The binder covered a surface of helices and loops on a CRISPR-associated Cse2 family protein from Alphaproteobacteria. There, exposed tryptophan, phenylalanine and leucine side chains lay among arginines, beside a loop that offered backbone hydrogen bonds.

Target sequence: MNDRKPDPGIVARDWWRDLQTDRAAMANLRRCHDPTEALFLPATLRLWRALPLSRHQLERAGTLAVTLAHVRKDAHEDAPNRSIAQAIGPGSLDTKHQHEPRLSQARFRRLLLTDGQDEAALMTAMVRLVRMLRGTVNVPDLAVSIVWWTDRTRQRWAFDYFNAGSARPGAGATDTEDTSPALVAGDAP

Starting minibinder, 63 residues: SYSPYGYTEEEYQKNLSKFGPDAKDTEEEEKKQKKLLRKLIAQAKKNGDYELAKEYLELYKER

Here is the predicted structure of the unmutated complex.
């Protein structure tokens, strides 16, 4: 019940949810080839105004709008604590306990290396990720990750991919990342 | 405090300061933004979307 502004992920999820009934807007967003094309669509400007973005980040709003237009279902509703990178990874660093990842480690590394200053490349990479996940993604997590595609976000995704941030997926460099998953003693099975 | 979206309150405030609406833009970023806005205004007018063109014009004038 605080006066705190809503998280960017929640703002974007609410925008996406409101657009679900506007088939024309969603179809037009899906057809965009780059973030600039999205900026000719009023829904994108509304997203930018709702987000805590600087004025030079109009194209980031385009990147996010197009990416979210490919989302069919918000996985956060059913699994709020499972980040998008956890959902795509093999579930463990331990090769004896891994399952087949949704995105290979080589492709995931390439995704993480996407330069945030190249908005078109970022959009392409994130749209591919959403499509590979068949449109089911954790929308608040994906949205805040795109809004702030920083080295810290990449680091959080890298830990989450292996489910290695057992304390706090995506918590960054705070109080609960003092363990390497491979070095955690007493990890059964 | 910890955010369910993978960032702490400290990280949230740092990102807001760096990327939010009150973040300081460089001169180069401002020039790039004005160039983008001119393109958006012109194309929105070509598309007949005069309300969108007006919205981008207002943003252009704020800079």
């Amino acid at each position: 019940m605080n006066d705190r502004k809503p998280d960017p992920g929640i703002v974007a999820r609410d925008w996406w949810r409101d657009l679900q009934t506007d088939r024309a807007a969603m179809a037009n967003l899906r057809r965009c080839h780059d973030p600039t094309e999205a900026l000719f669509l009023p829904a994108t400007l509304r997203l930018w105004r709702a987000l805590p973005l600087s004025r030079h980040q109009l194209e980031r709003a385009g990147t996010l709008a197009v990416t979210l237009a490919h989302v069919r279902k918000d996985a956060h509703e059913d699994a709020p604590n499972r980040s998008i990178a956890q959902a795509i990874g093999p579930g463990s660093l331990d090769t004896k306990h891994q399952h087949e990842p949704r995105l290979s480690q080589a492709r995931f590394r390439r995704l993480l290396l996407t330069d945030g200053q190249d908005e078109a490349a970022l959009m392409t990479a994130m749209v591919r990720l959403v499509r590979m996940l068949r449109g089911t993604v954790n929308v608040p997590d994906l949205a805040v990750s795109i809004v702030w595609w920083t080295d810290r976000t990449r680091q959080r995704w890298a830990f989450d991919y292996f489910n290695a941030g057992s304390a706090r997926p995506g918590a960054g460099a705070t109080d609960t990342e003092d363990t390497s998953p491979a070095l955690v003693a007493g990890d059964a099975p | 405090s910890y955010s369910p979206y993978g960032y702490t309150e400290e990280e949230y405030q740092k990102n807001l300061s760096k990327f939010g609406p009150d973040a300081k833009d460089t001169e180069e970023e401002e020039k790039k933004q004005k160039k983008l806005l001119r393109k958006l205004i012109a194309q929105a007018k070509k598309n007949g979307d005069y309300e969108l063109a007006k919205e981008y014009l207002e943003l252009y004038k704020e800079r």

All structures and binding effects described here were computed, not measured.

Initially, binder helix 1 gathered around target Trp148, helix 2 ran from target Arg55 and His56 toward Leu39 and Phe40, and helix 3 covered target Leu45 and Trp48. Each step mutated the baseline, meaning the best binder so far.

## Step 1: positions 12 and 63

Against the baseline, the p.Tyr12Trp + p.Arg63Ser variant roughly tied on predicted affinity. In binder helix 1, Trp12 kept the tyrosine's contacts with target Pro8 and Trp148 and also reached Asp7. At the binder's tail, Ser63 shed both a like-charge encounter and packing with target Arg55, changes that may have offset each other. The starting design remained the baseline.

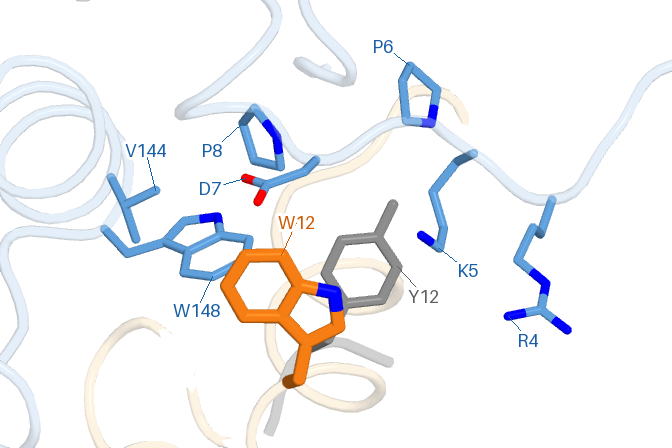
The p.Tyr12Trp mutation near target Asp7, Pro8 and Trp148, with the old side chain gray, the new one orange and target residues blue. Each close-up shows one of several predicted models, with close polar atoms joined by dashes; the text counts only contacts that most of the models share.

## Step 2: positions 9, 15 and 40

The computed effect of p.Glu9Leu + p.Asn15Asp + p.Leu40Tyr on binding was severely detrimental, and the complex could not be modelled reliably. Binder Glu9 had lacked a lasting contact, whereas Asn15 had rested on target Trp148, and binder Leu40 on target Leu39 and Phe40. A charge beside the tryptophan or a bulky ring replacing leucine might have disrupted packing. Nothing was kept.

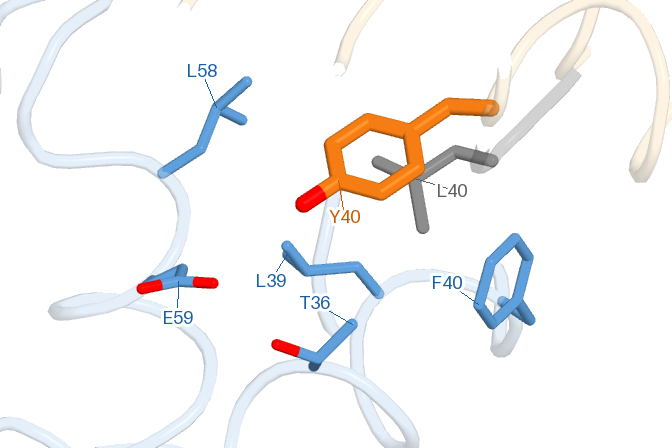
The p.Leu40Tyr mutation beside target Leu39 and Phe40.

## Step 3: positions 29 and 63

Against the target, p.Glu29Asp + p.Arg63Glu made for a better predicted binder. Terminal Glu63 formed a salt bridge with target Arg55, replacing a like-charge pairing, while the shorter Asp29 in helix 2 lost a marginal contact with target His56. Binder Leu52 also gained packing against target Pro42 and Leu45. Either charge pairing or packing may have helped, though neither mutation was tested alone. Both entered the baseline.

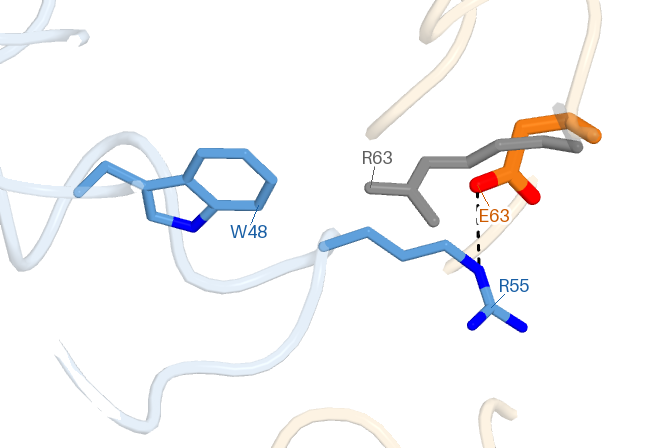
The p.Arg63Glu mutation with target Trp48 and Arg55.

## Step 4: positions 36 and 39

Relative to the baseline, p.Leu36Ile + p.Lys39Ala greatly weakened the modelled association. In binder helix 2, Leu36 had lain against target Leu58 and Glu59, but isoleucine, which branches nearer the backbone, only grazed Glu59. Binder Ala39 lost the lysine's contact with target Thr36. Thinner packing probably outweighed a new salt bridge between binder Glu9 and target Lys5, and the pair was dropped.

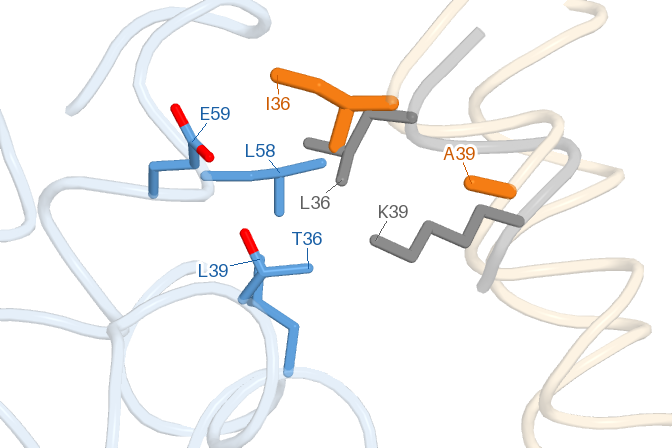
The p.Leu36Ile + p.Lys39Ala pair near target Thr36, Leu58 and Glu59.

## Step 5: positions 15 and 40

Grafting p.Asn15Lys + p.Leu40Ile onto the baseline loosened its predicted grip. Binder Lys15 still met target Trp148, and binder Ile40 still met target Leu39 and Phe40. However, the binder shifted: its Phe19 lost a backbone hydrogen bond to target Ser54, and its Pro21 left target Pro52. The cost may therefore have arisen away from the mutated residues. The baseline stood.

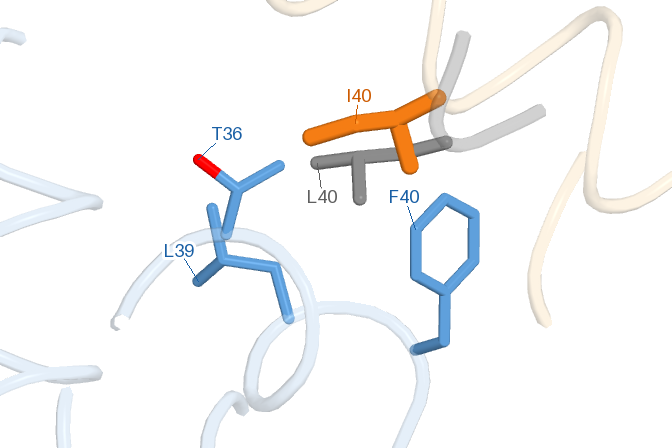
The p.Leu40Ile mutation among target Thr36, Leu39 and Phe40.

## Step 6: positions 33 and 37

The p.Gln33Arg + p.Leu37Trp variant lost heavily to the baseline on predicted affinity and was discarded. No dependable bound structure emerged. In binder helix 2, Gln33 had hydrogen-bonded to the backbone of target Arg55, and Leu37 had skimmed target Leu58. Arginine could have brought charge repulsion, and tryptophan may have needed more room than was available.

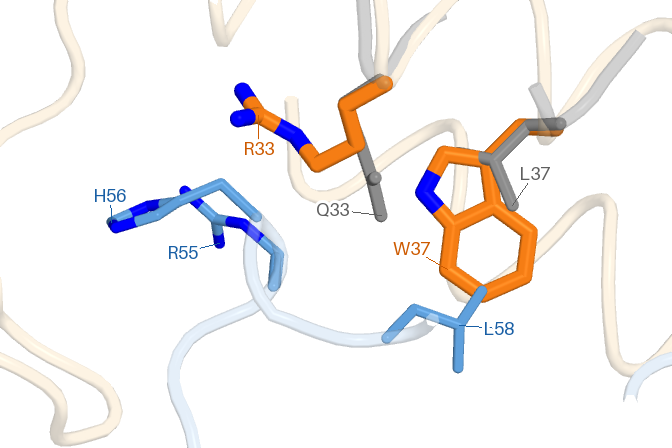
The p.Gln33Arg + p.Leu37Trp pair near target Arg55, His56 and Leu58.

## Step 7: positions 5, 7 and 15

The effect of p.Tyr5Thr + p.Tyr7Met + p.Asn15Phe on predicted binding was strongly detrimental, leaving the binder's placement uncertain. In its opening loop, Tyr5 had touched target Asp141, while binder Tyr7 had covered target Val144 and Trp148 and hydrogen-bonded to Thr153. Losing both rings plausibly undermined this loop, although binder Phe15 might also have crowded target Trp148. None was retained.

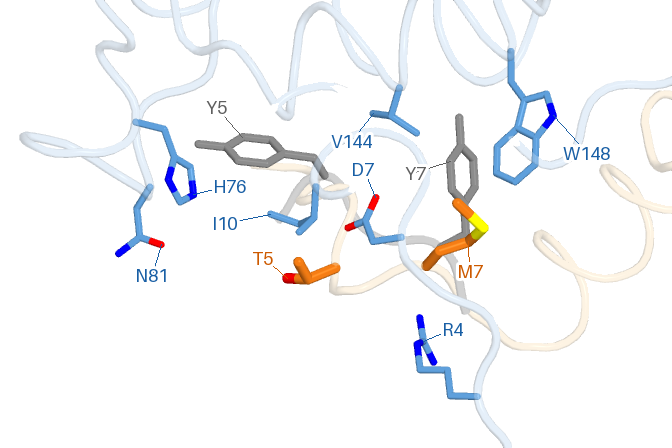
The p.Tyr5Thr + p.Tyr7Met mutations, overlaid on the earlier design's pose, near target Asp7, Val144 and Trp148.

## Step 8: positions 5 and 15

The combination p.Tyr5Thr + p.Asn15Leu made for a far worse predicted binder and was set aside. Binder Thr5 exchanged contact with target Asp141 for Val144 and gained a backbone hydrogen bond to target Arg156. Binder Leu15 stayed on target Trp148. Target Thr150 lost packing from binder Phe19 but gained a hydrogen bond from binder Tyr7. These modest exchanges did not explain so large a loss.

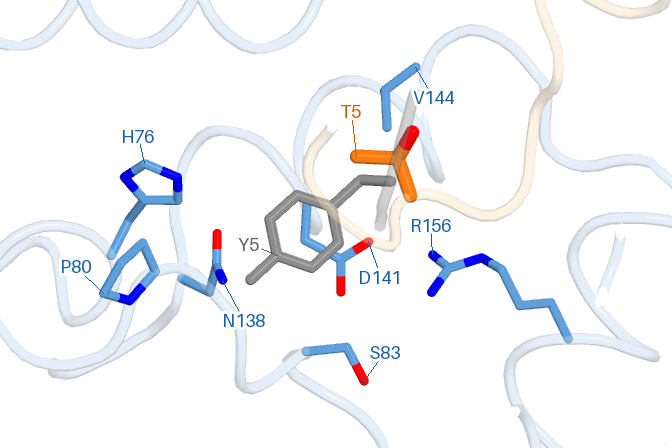
The p.Tyr5Thr mutation with target Asp141, Val144 and Arg156.

## Step 9: positions 25 and 62

Relative to the baseline, p.Asp25Tyr + p.Glu62Gln strengthened the computed association. Binder loop residue Asp25 had hydrogen-bonded to target His56. Tyrosine instead bonded to target Ser54 and lay against both residues, its broad ring plausibly fitting this loop better. Gln62 in binder helix 3 merely brushed target Arg55. Meanwhile, binder Glu30 gained a salt bridge to that arginine and a hydrogen bond to target His56. Both mutations were carried forward.

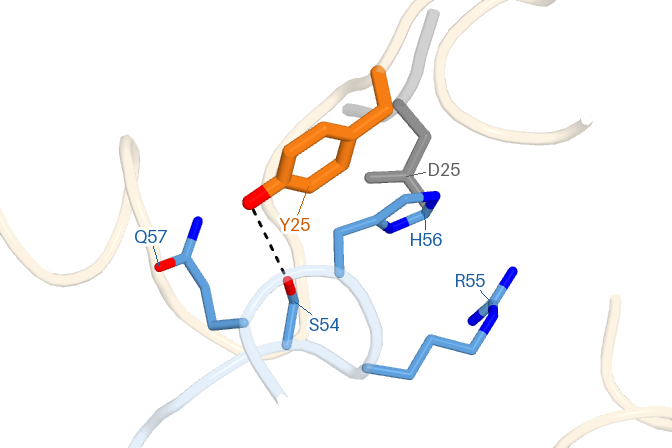
The p.Asp25Tyr mutation alongside target Ser54, Arg55 and His56.

## Step 10: positions 4, 6 and 52

Adding p.Pro4Asp + p.Gly6Asp + p.Leu52Ala sharply loosened the baseline's modelled grip. In the binder's opening loop, Asp4 lost the proline's packing against target Asp7, and binder Asp6 brought a like charge near that same residue. In helix 3, Ala52 gave up the leucine's contacts with target Phe40 and Pro42 and scarcely reached Leu45. Repulsion and lost hydrophobic cover were both plausible causes. The variant was rejected.

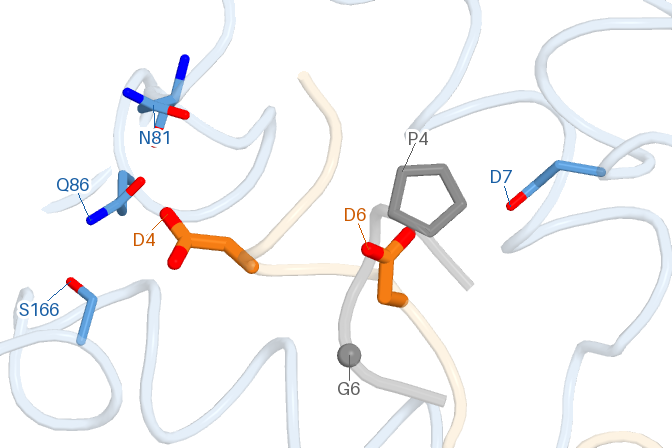
The p.Pro4Asp + p.Gly6Asp mutations near target Asp7 and Asn81, with the old binder overlaid on the new pose.

## Step 11: positions 11, 19 and 39

Against the baseline, p.Glu11Asn + p.Phe19Gln + p.Lys39Gly lost by a wide margin on expected affinity. Binder Asn11 lacked the glutamate's salt bridge to target Arg152. Binder Gln19 lost the phenylalanine's packing against target Trp148 and Thr150 and its backbone bond to target Ser54. Binder Gly39 made no lasting contact and may have destabilized helix 2. The binder shifted, perhaps because helix 1 had lost its anchors. Nothing carried over.

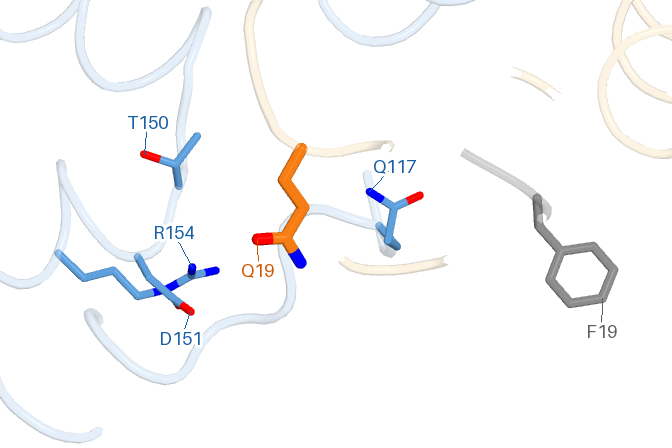
The p.Phe19Gln mutation near target Gln117, Thr150 and Arg154, with the old binder superposed on the new pose.

## Step 12: positions 5 and 25

The predicted effect of p.Tyr5Phe + p.Tyr25Trp was detrimental. Lacking a hydroxyl, binder Phe5 lost the hydrogen bond to target Asn138 but kept much of its packing. Binder Trp25 preserved the tyrosine's contacts and added target Gln57, while binder Leu52 slipped off target Pro42 and Leu45. The losses apparently outweighed the gains, and both tyrosines stayed.

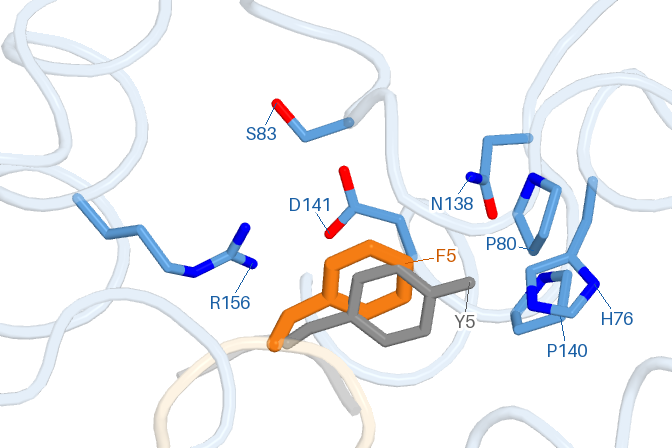
The p.Tyr5Phe mutation among target Asn138, Pro140, Asp141 and Arg156.

## Step 13: positions 33 and 63

Against the target, p.Gln33Phe + p.Glu63Arg made for a worse binder in the prediction. Binder Phe33 extended its packing to target Leu58, but its nonpolar ring could not reproduce the glutamine's hydrogen bond to the backbone of target Arg55. Binder residue 63 only grazed that arginine before and after, so the missing bond seemed the likelier cause. The baseline was unchanged.

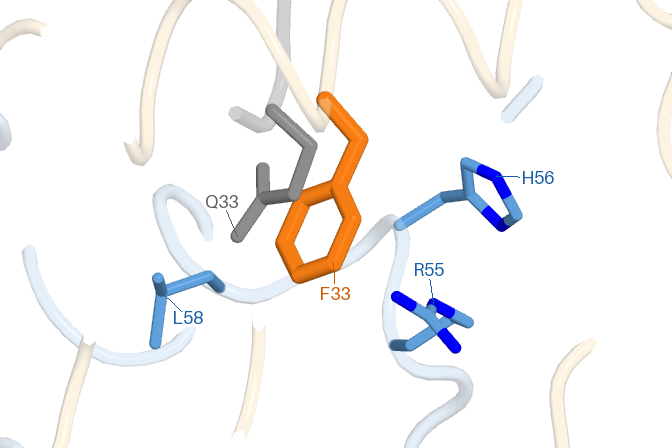
The p.Gln33Phe mutation facing target Arg55, His56 and Leu58.

## Step 14: positions 30, 40 and 49

Relative to the baseline, p.Glu30Phe + p.Leu40Asn + p.Asp49Gly drastically weakened the predicted association, and no trustworthy complex resulted. Binder Phe30 lacked the charge that had paired with target Arg55, and polar Asn40 was presumably a poor partner for target Leu39 and Phe40. Binder loop residue Asp49 had hardly reached target Pro42, though glycine could have affected the fold. All were abandoned.

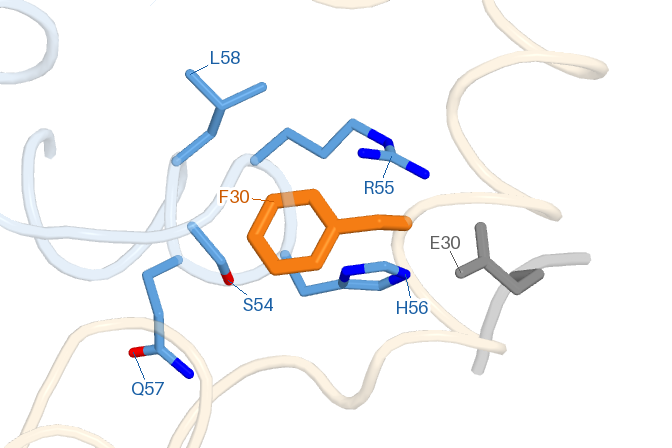
The p.Glu30Phe mutation, superposed on the earlier design's pose, near target Arg55 and His56.

## Step 15: positions 14, 44 and 63

Grafting p.Lys14Glu + p.Ala44Leu + p.Glu63Arg onto the baseline improved its computed grip. Previously unengaged binder positions joined the interface: Glu14 in helix 1 formed a salt bridge with target Arg152, and Leu44 in helix 2 reached the hydrophobic ring of target Phe40. These gains probably outweighed any repulsion from placing binder Arg63 near target Arg55 again. The variant became the baseline.

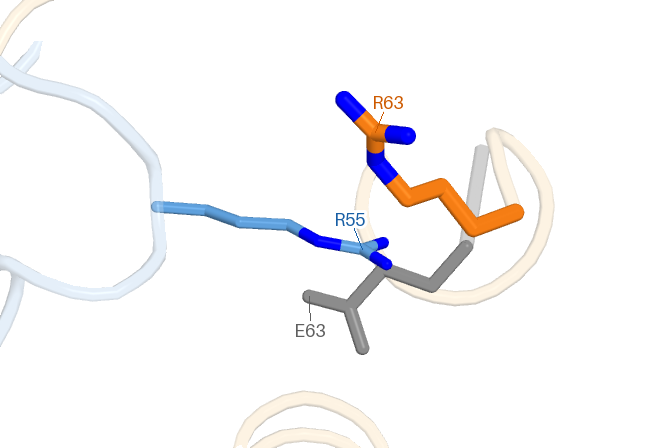
The p.Glu63Arg mutation beside target Arg55.

## Step 16: positions 19 and 25

The p.Phe19Ile + p.Tyr25Asp variant fell far behind the baseline on predicted affinity. Binder Ile19 touched target Leu53 and Trp148 but lost Gln57, Thr150 and the backbone bond to Ser54. Binder Asp25 hydrogen-bonded to target His56 instead of Ser54. Both positions thus released that serine as they lost their rings, a plausible reason for the decline. Neither mutation was kept.

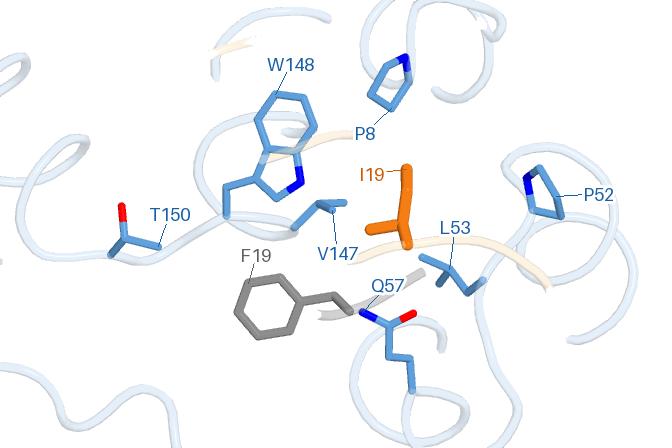
The p.Phe19Ile mutation among target Leu53, Gln57, Trp148 and Thr150.

## Step 17: positions 29 and 62

The modelled effect of p.Asp29Tyr + p.Gln62Asp on binding was highly detrimental. Binder Tyr29 turned a faint contact with target His56 into a hydrogen bond to its backbone, while binder Asp62 lost a glancing contact with target Arg55. Farther away, binder Tyr5 left target Ile10 and Pro140. The local contacts offered little explanation for the drop, and the baseline held.

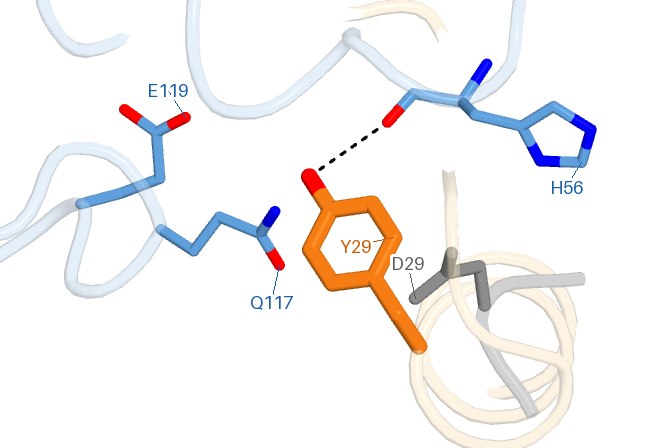
The p.Asp29Tyr mutation near target His56, Gln117 and Glu119, with the old binder placed on the new pose.

## Step 18: positions 20 and 33

The pair p.Gly20Arg + p.Gln33Asp made for a worse predicted binder and was not adopted. Binder loop residue 20 remained in marginal contact with target Pro52 and Ser54. Binder Asp33 still touched target His56 but lost both packing and the hydrogen bond with target Arg55, probably because aspartate is shorter than glutamine and lacks its amide donor.

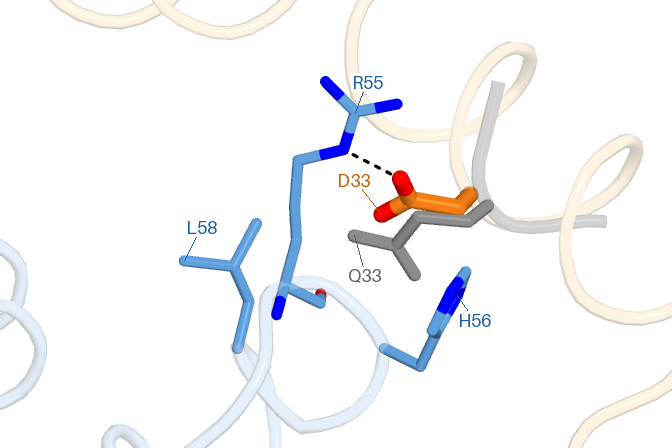
The p.Gln33Asp mutation near target Arg55, His56 and Leu58.

## The resulting design

The best design came from step 15: SYSPYGYTEEEYQENLSKFGPDAKYTEEDEKKQKKLLRKLIAQLKKNGDYELAKEYLELYKQR

It differed from the start by p.Lys14Glu + p.Asp25Tyr + p.Glu29Asp + p.Ala44Leu + p.Glu62Gln and was predicted to bind far better, with a confidently modelled interface.

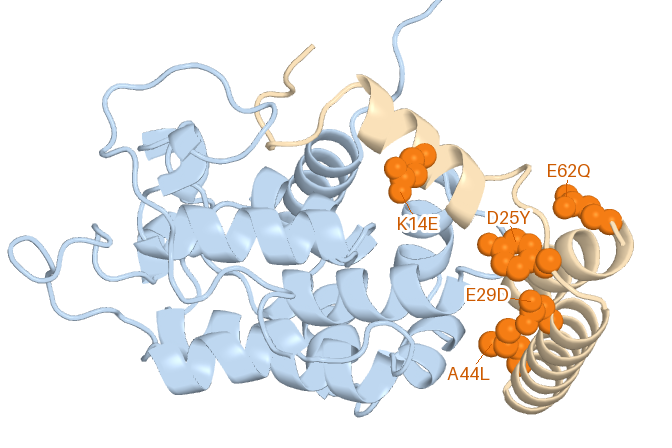
The final complex, with the target pale blue, the binder pale orange and side chains differing from the start as orange spheres.

## What the target wanted

The predictions favored aromatic binder residues, Tyr5, Tyr7 and Phe19, around target Val144 and Trp148, with Asn15 alongside. They favored leucines at binder positions 36, 40, 44 and 52, along the surface from target Glu59 to Phe40. The target loop from Ser54 to His56 was best matched by the binder's hydrogen-bonding Tyr25, acidic Glu30 and amide-bearing Gln33. Binder Glu11 and Glu14 complemented target Arg156 and Arg152, whereas position 63 showed no consistent charge preference.

The predictions disfavored removing those aromatic rings, replacing interface leucines with smaller, polar or beta-branched residues, substituting binder Asn15 or Gln33, and placing acids near target Asp7. Because mutations always came in groups, each preference remained an inference.